# A helical minibinder at the tryptophan loop of an MmcQ/YjbR protein

A tryptophan on a loop marks this site on the MmcQ/YjbR family DNA-binding protein from Algimonas. Beside it lies a hydrophobic patch, bordered by lysines and arginines. All structures and binding effects described here came from calculation rather than experiment.

Target sequence: MSVNTTTSDAHVHTVAIALTSAFMTEQWMGSHVYKVGDAERFKMFAILSPGQSKLTLKTASPDIADLLIQAGVAERNAHLPRGGWVALKLDLLSPDDVSERLTASHALVAATLPKVIQKKFGLD

Starting binder: MTEEEKEKIAKLAKDVFFAFNDFNDEIDELKENDPENADEYEEIYETALAIFKFLDSKLEKLLKQ

A model of the two together, with the target as the first chain:
């Protein structure tokens, strides 16, 4: 019996849209961009790249991002070289690990919204 | 539109999206650190959002051709 070390796009979607005040828009020829807030005040917390088994999200720091890259389970994100963002390799990560990373990214990003907005969306 | 052109338009759309997200983070930080000018920062944000939505819409339309 093999250990489950692979995460599907469907698992990512299911977990991401269940997070508080999360929603998705399809961008750039089919990428899923997961956002917290609403259409007038949002920040992105994850990007699922179709057919590439990659999930871009925010980590707590550039040091954490570097550790994940050194461990071989993530890549540096060319569009977001700052802020601790990485592209996780879904083929190398279990669904539980990915769920924990999604939840953490959502919380980190939500905390950067103005406090009034956090209260509006139940993110405080 | 060629595949090469589509790839370039998609990259531009990603760049615009990420630039707005970073700009939004910086404006929120300024509002926190300089609350005396919060109304000015909010006006800047609203303008930036409108520009982002316009650019995103136009670039996505090109990609759907």

The 65-residue binder began with Phe17 and Phe18 of its first helix against target Trp28 and Met44, while its second helix ran past target Glu40, Arg41 and Phe42. Each round edited the best design so far, called the reference.

## Round 1: Lys11→Tyr, Phe18→Asn, Glu60→Met

Together, Lys11→Tyr, Phe18→Asn and Glu60→Met were predicted to weaken binding severely. Binder Phe18 had nestled among target Trp28, Met44, Ile47, His79 and Leu80. Binder Glu60 had hydrogen-bonded to the Trp28 backbone, while Lys11 only grazed His79. The variant could not be placed reliably. Loss of the aromatic ring was a plausible cause, but no edit was isolated.

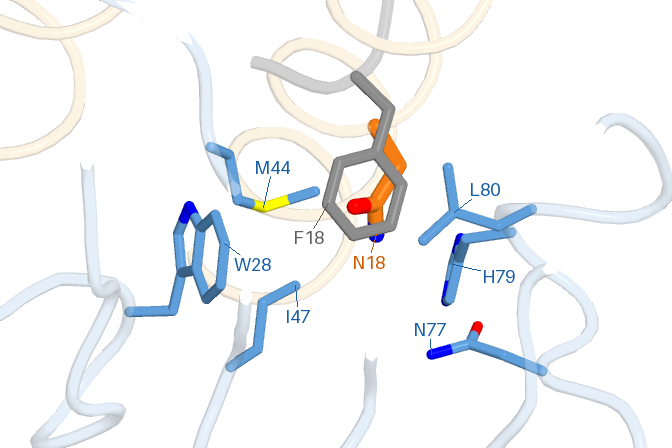
Binder Phe18→Asn, with the old side chain gray, the new one orange and target residues including Trp28, Ile47 and Leu80 blue. Each close-up shows one of several predicted models, with close polar atoms joined by dashes; some don't hold up in repeat predictions, and the text doesn't count them.

## Round 2: Asn21→Met

Predicted affinity increased with Asn21→Met, and this design became the reference. The asparagine, on the first helix, had touched target Met44 and hydrogen-bonded to its backbone. Methionine gave up that bond but extended the packing to target Ile47, Leu80 and Trp85. Covering this nonpolar patch probably outweighed both the lost bond and the contacts that binder Lys14 and Asp15 lost with target His79.

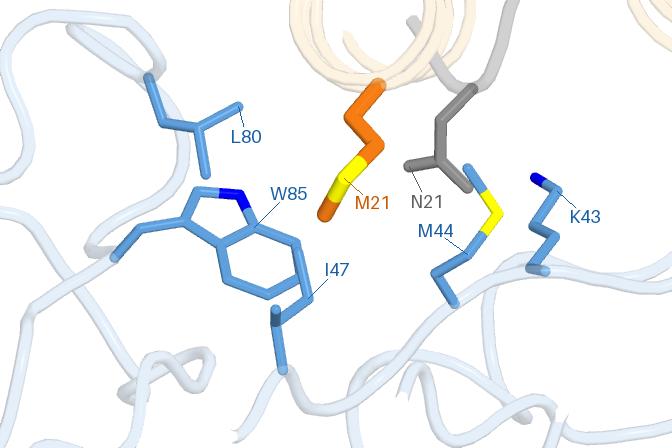
Binder Asn21→Met beside target Met44, Ile47, Leu80 and Trp85.

## Round 3: Met21→Leu

Met21→Leu was disfavored by the calculation. Leucine still met target Met44, Leu80 and Trp85, but no longer Ile47. The longer, unbranched methionine apparently fitted the patch better, and it was retained.

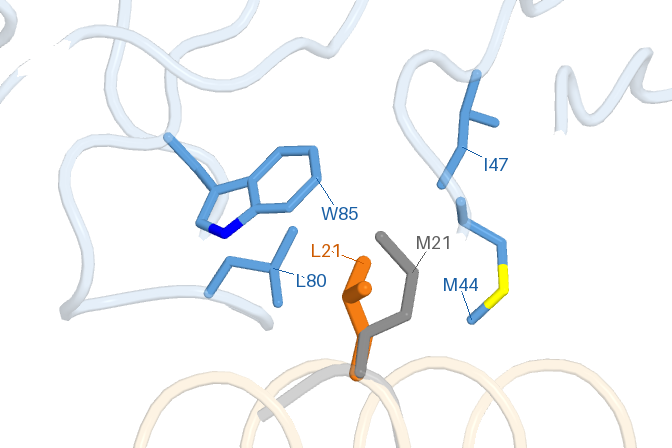
Binder Met21→Leu among target Met44, Ile47, Leu80 and Trp85.

## Round 4: Glu42→Asp, Tyr45→His, Lys53→Arg

The second-helix edits Glu42→Asp, Tyr45→His and Lys53→Arg were jointly predicted to improve binding, and all were carried forward. Binder Asp42 stayed against target Pro114 but lost the salt bridge to Arg41. Binder His45 kept target Lys43 and gained Pro114, giving up Arg41 and a hydrogen bond to the Phe42 backbone. Binder Arg53 still bonded to the backbone of target Ala39 and touched Phe42, but packed against Glu40 instead of bonding to it. These contacts did not explain the gain.

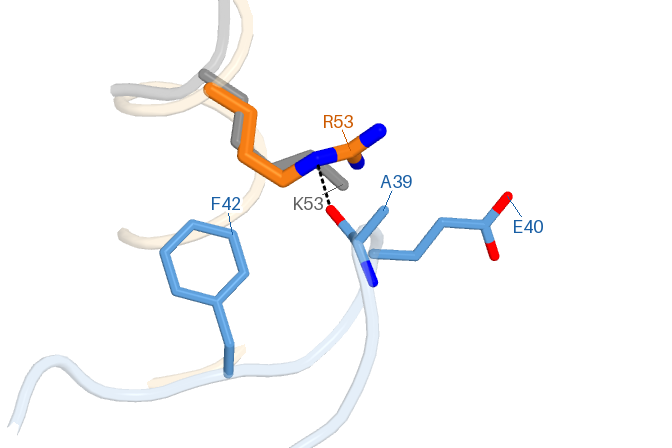
Binder Lys53→Arg with target Ala39, Glu40 and Phe42.

## Round 5: Arg53→His

Arg53→His was predicted to be strongly deleterious. Histidine exchanged the backbone bond to target Ala39 for bonds to Glu40 and Phe42. On the first helix, three binder contacts disappeared: Phe17 with target Gln27, Phe20 with target Met44, and Met21 with target Ile47. The shorter side chain may have drawn the binder toward this loop at the expense of the central packing.

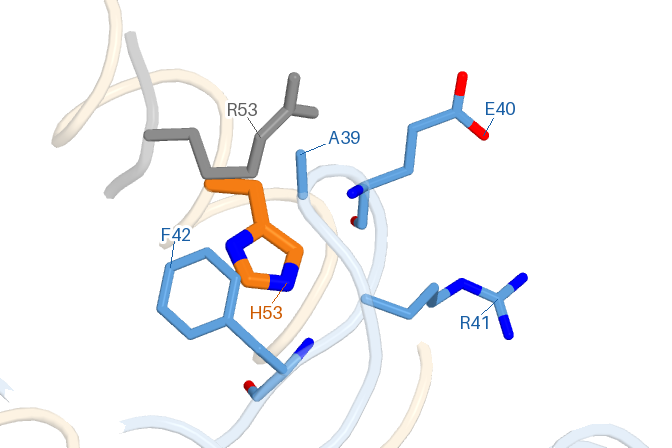
Binder Arg53→His with target Ala39, Glu40, Arg41 and Phe42.

## Round 6: Lys14→Met

Predicted affinity decreased sharply with Lys14→Met. The first-helix lysine had lain against target Trp28. Methionine kept that contact and added target His79, but the binder shifted and lost the same three contacts as in round 5. A positive charge near the indole ring may have helped to set the binder's position.

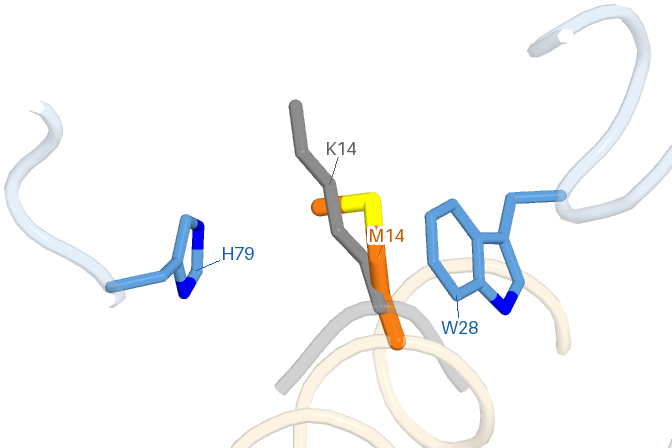
Binder Lys14→Met near target Trp28 and His79.

## Round 7: Glu46→Leu

Glu46→Leu was predicted to be neutral and was not adopted. This second-helix position traded a salt bridge with target Arg41 for packing against Pro114 and Ile117, apparently an even exchange.

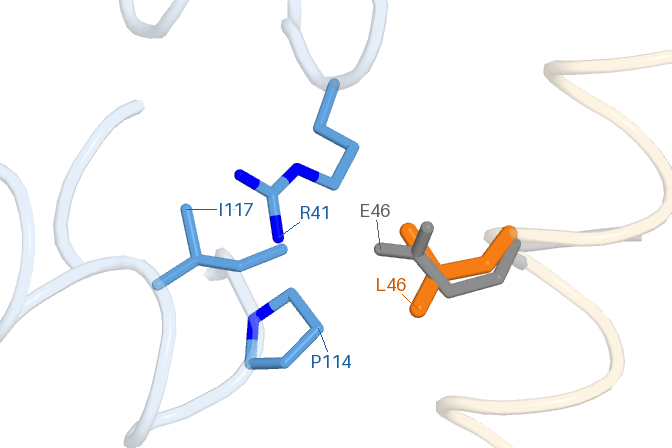
Binder Glu46→Leu with target Arg41, Pro114 and Ile117.

## Round 8: Lys14→Gln, Phe20→Leu, Glu26→Lys

The calculation strongly disfavored the combination of Lys14→Gln, Phe20→Leu and Glu26→Lys. These first-helix residues had contacted target Trp28, Met44 and Arg82, respectively, and no dependable bound arrangement emerged after the edits. The lost charge at position 14, the smaller side chain at 20 or a lysine facing an arginine could each have contributed.

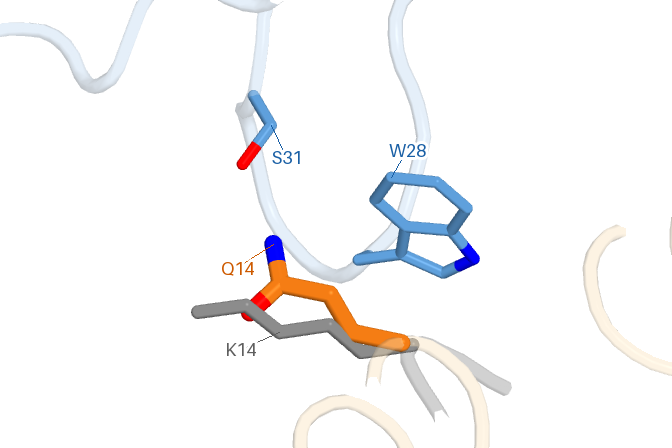
Binder Lys14→Gln near target Trp28 and Ser31.

## Round 9: Lys14→Arg

Lys14→Arg left predicted affinity essentially unchanged, so lysine stayed. Arginine rested on target Trp28 as lysine had. Set against the methionine result, this suggested a preference for a long cationic side chain, perhaps through a cation–π interaction.

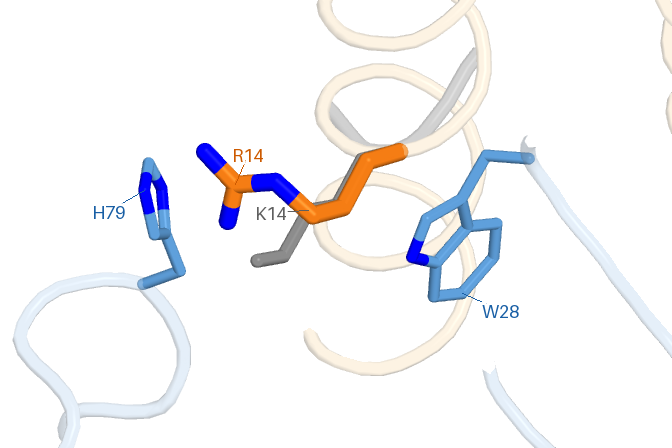
Binder Lys14→Arg near target Trp28 and His79.

## Round 10: Asp22→Asn

Asp22→Asn was neutral in the calculation and was not kept. The first-helix aspartate had touched target Pro81 and formed a salt bridge with Arg82, whereas asparagine bonded to the backbone of target His79. Binder Glu29 took up a salt bridge with Arg82, which may have compensated.

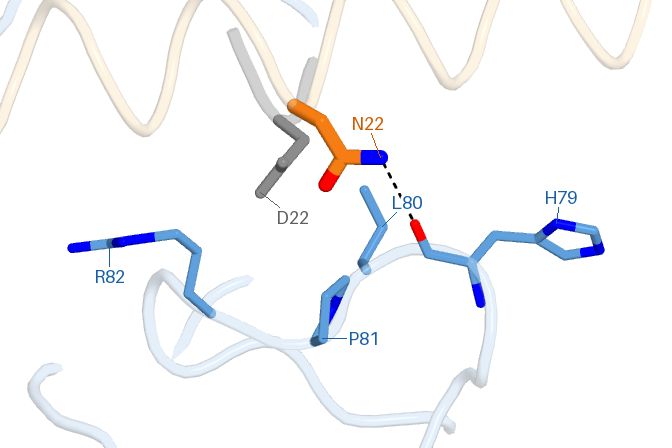
Binder Asp22→Asn beside target His79, Pro81 and Arg82.

## Round 11: Asp56→Glu

Asp56→Glu was predicted to impair binding greatly. Both acids hydrogen-bonded from the second helix to target Gln27, yet the three first-helix contacts lost in round 5 vanished again. Accommodating one extra methylene while keeping the bond may have displaced the central packing.

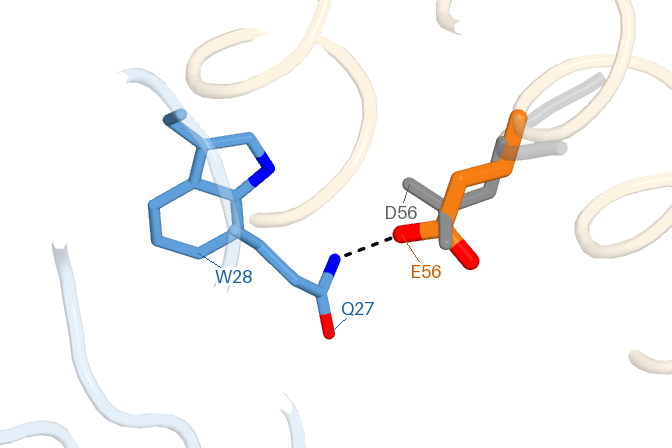
Binder Asp56→Glu with target Gln27 and Trp28.

## Round 12: Phe18→Trp

Phe18→Trp was predicted to weaken binding. Both rings lay against target Ile47, His79 and Leu80, but binder Asp22 and Asp25 lost their packing against target Pro81 and Arg82, respectively. The larger ring found no new partner and may have crowded that loop.

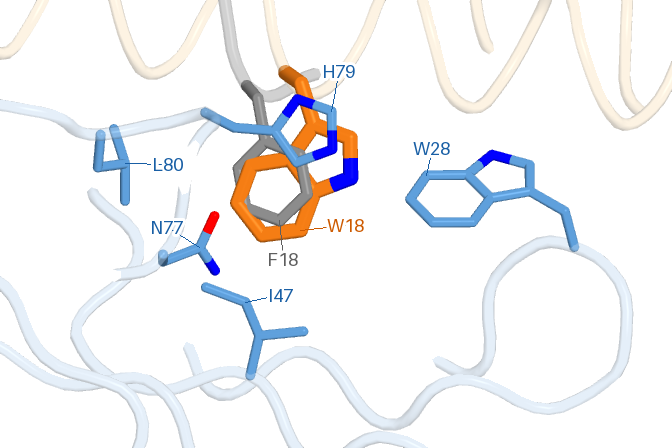
Binder Phe18→Trp among target Trp28, Ile47, His79 and Leu80.

## Round 13: Glu3→Tyr, Ala13→Val, Lys31→Glu

With Glu3→Tyr, Ala13→Val and Lys31→Glu on the first helix, predicted affinity decreased steeply. Binder Tyr3 and Val13 turned glancing contacts with target Met29 and Trp28 into packing. However, binder Glu31 lost lysine's bond to the backbone of target Thr112, and binder Phe17 parted from target Gln27 and Val33. Either added bulk or the charge reversal could have been responsible.

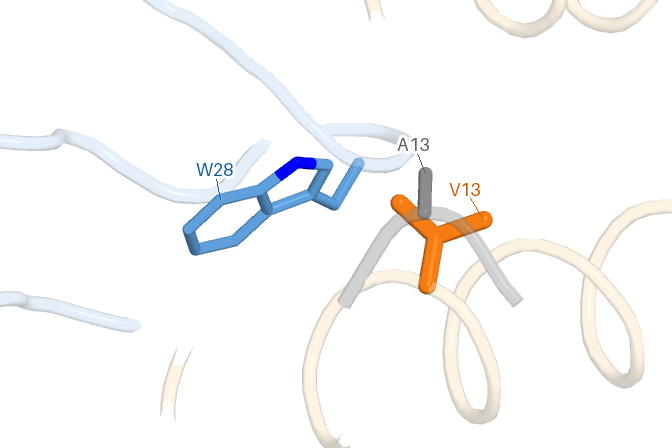
Binder Ala13→Val beside target Trp28.

## Round 14: Ala13→Thr, Phe18→His, Arg53→Ile

Ala13→Thr, Phe18→His and Arg53→Ile were together predicted to be highly deleterious. Binder Thr13 gained packing against target Trp28, but His18 no longer reached target Ile47, and Ile53 could not bond to the backbone of target Ala39. Both losses plausibly mattered, although their shares were unresolved.

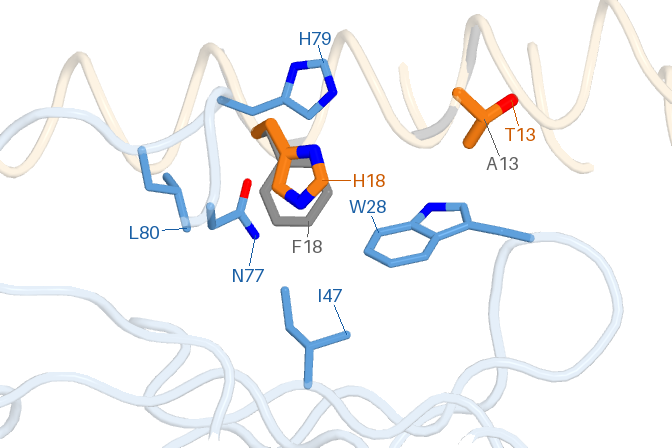
Binder Phe18→His and Ala13→Thr with target Trp28, Ile47, His79 and Leu80.

## Round 15: His45→Tyr

His45→Tyr was predicted to strengthen binding and gave a new reference. The restored tyrosine kept histidine's contacts with target Lys43 and Pro114, added Leu113 and regained the hydrogen bond to the Phe42 backbone, probably through its longer reach. This suggested that the gain in round 4 had come from one or both of the other edits.

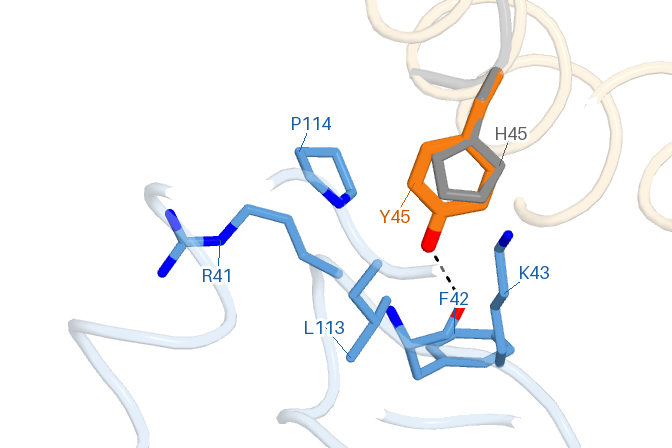
Binder His45→Tyr with target Phe42, Lys43, Leu113 and Pro114.

## Round 16: Glu46→Gln

Glu46→Gln made no appreciable difference to predicted binding, and glutamate remained. Both side chains only brushed target Pro114 and Ile117, consistent with the tolerance shown to leucine at this peripheral position.

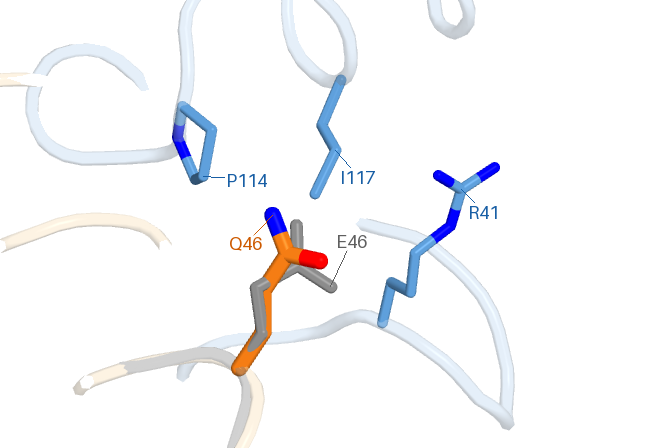
Binder Glu46→Gln near target Arg41, Pro114 and Ile117.

## The resulting design

The best design came from round 15 and was strongly favored over the start by the calculation. It carried Asn21→Met, Glu42→Asp and Lys53→Arg, and its interface was modelled with confidence.

Final binder: MTEEEKEKIAKLAKDVFFAFMDFNDEIDELKENDPENADEYDEIYETALAIFRFLDSKLEKLLKQ

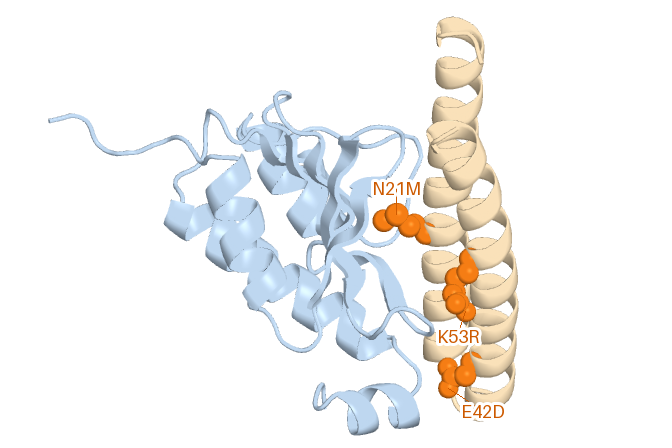
The final complex, with the target pale blue, the binder pale orange and side chains that differ from the start as orange spheres.

## What the target asked of a binder

The predictions favored a hydrophobic core on the binder's first helix: Phe17 against target Trp28 and Met44, Phe18 against target Ile47, His79 and Leu80, and a flexible Met21 spanning target Met44, Ile47, Leu80 and Trp85. Beside the tryptophan, they preferred lysine or arginine at binder position 14.

On the second helix, they favored hydrogen-bonding side chains of suitable length: Tyr45 to the backbone of target Phe42, Arg53 to that of target Ala39, and the short Asp56 to target Gln27. Binder positions 22 and 46 tolerated the edits tried.

The calculation disfavored methionine at binder position 14, tryptophan at 18, leucine at 21, histidine at 53 and glutamate at 56. New contacts at the edge generally brought no predicted benefit when binder Phe17, Phe20 and Met21 lost packing at the center.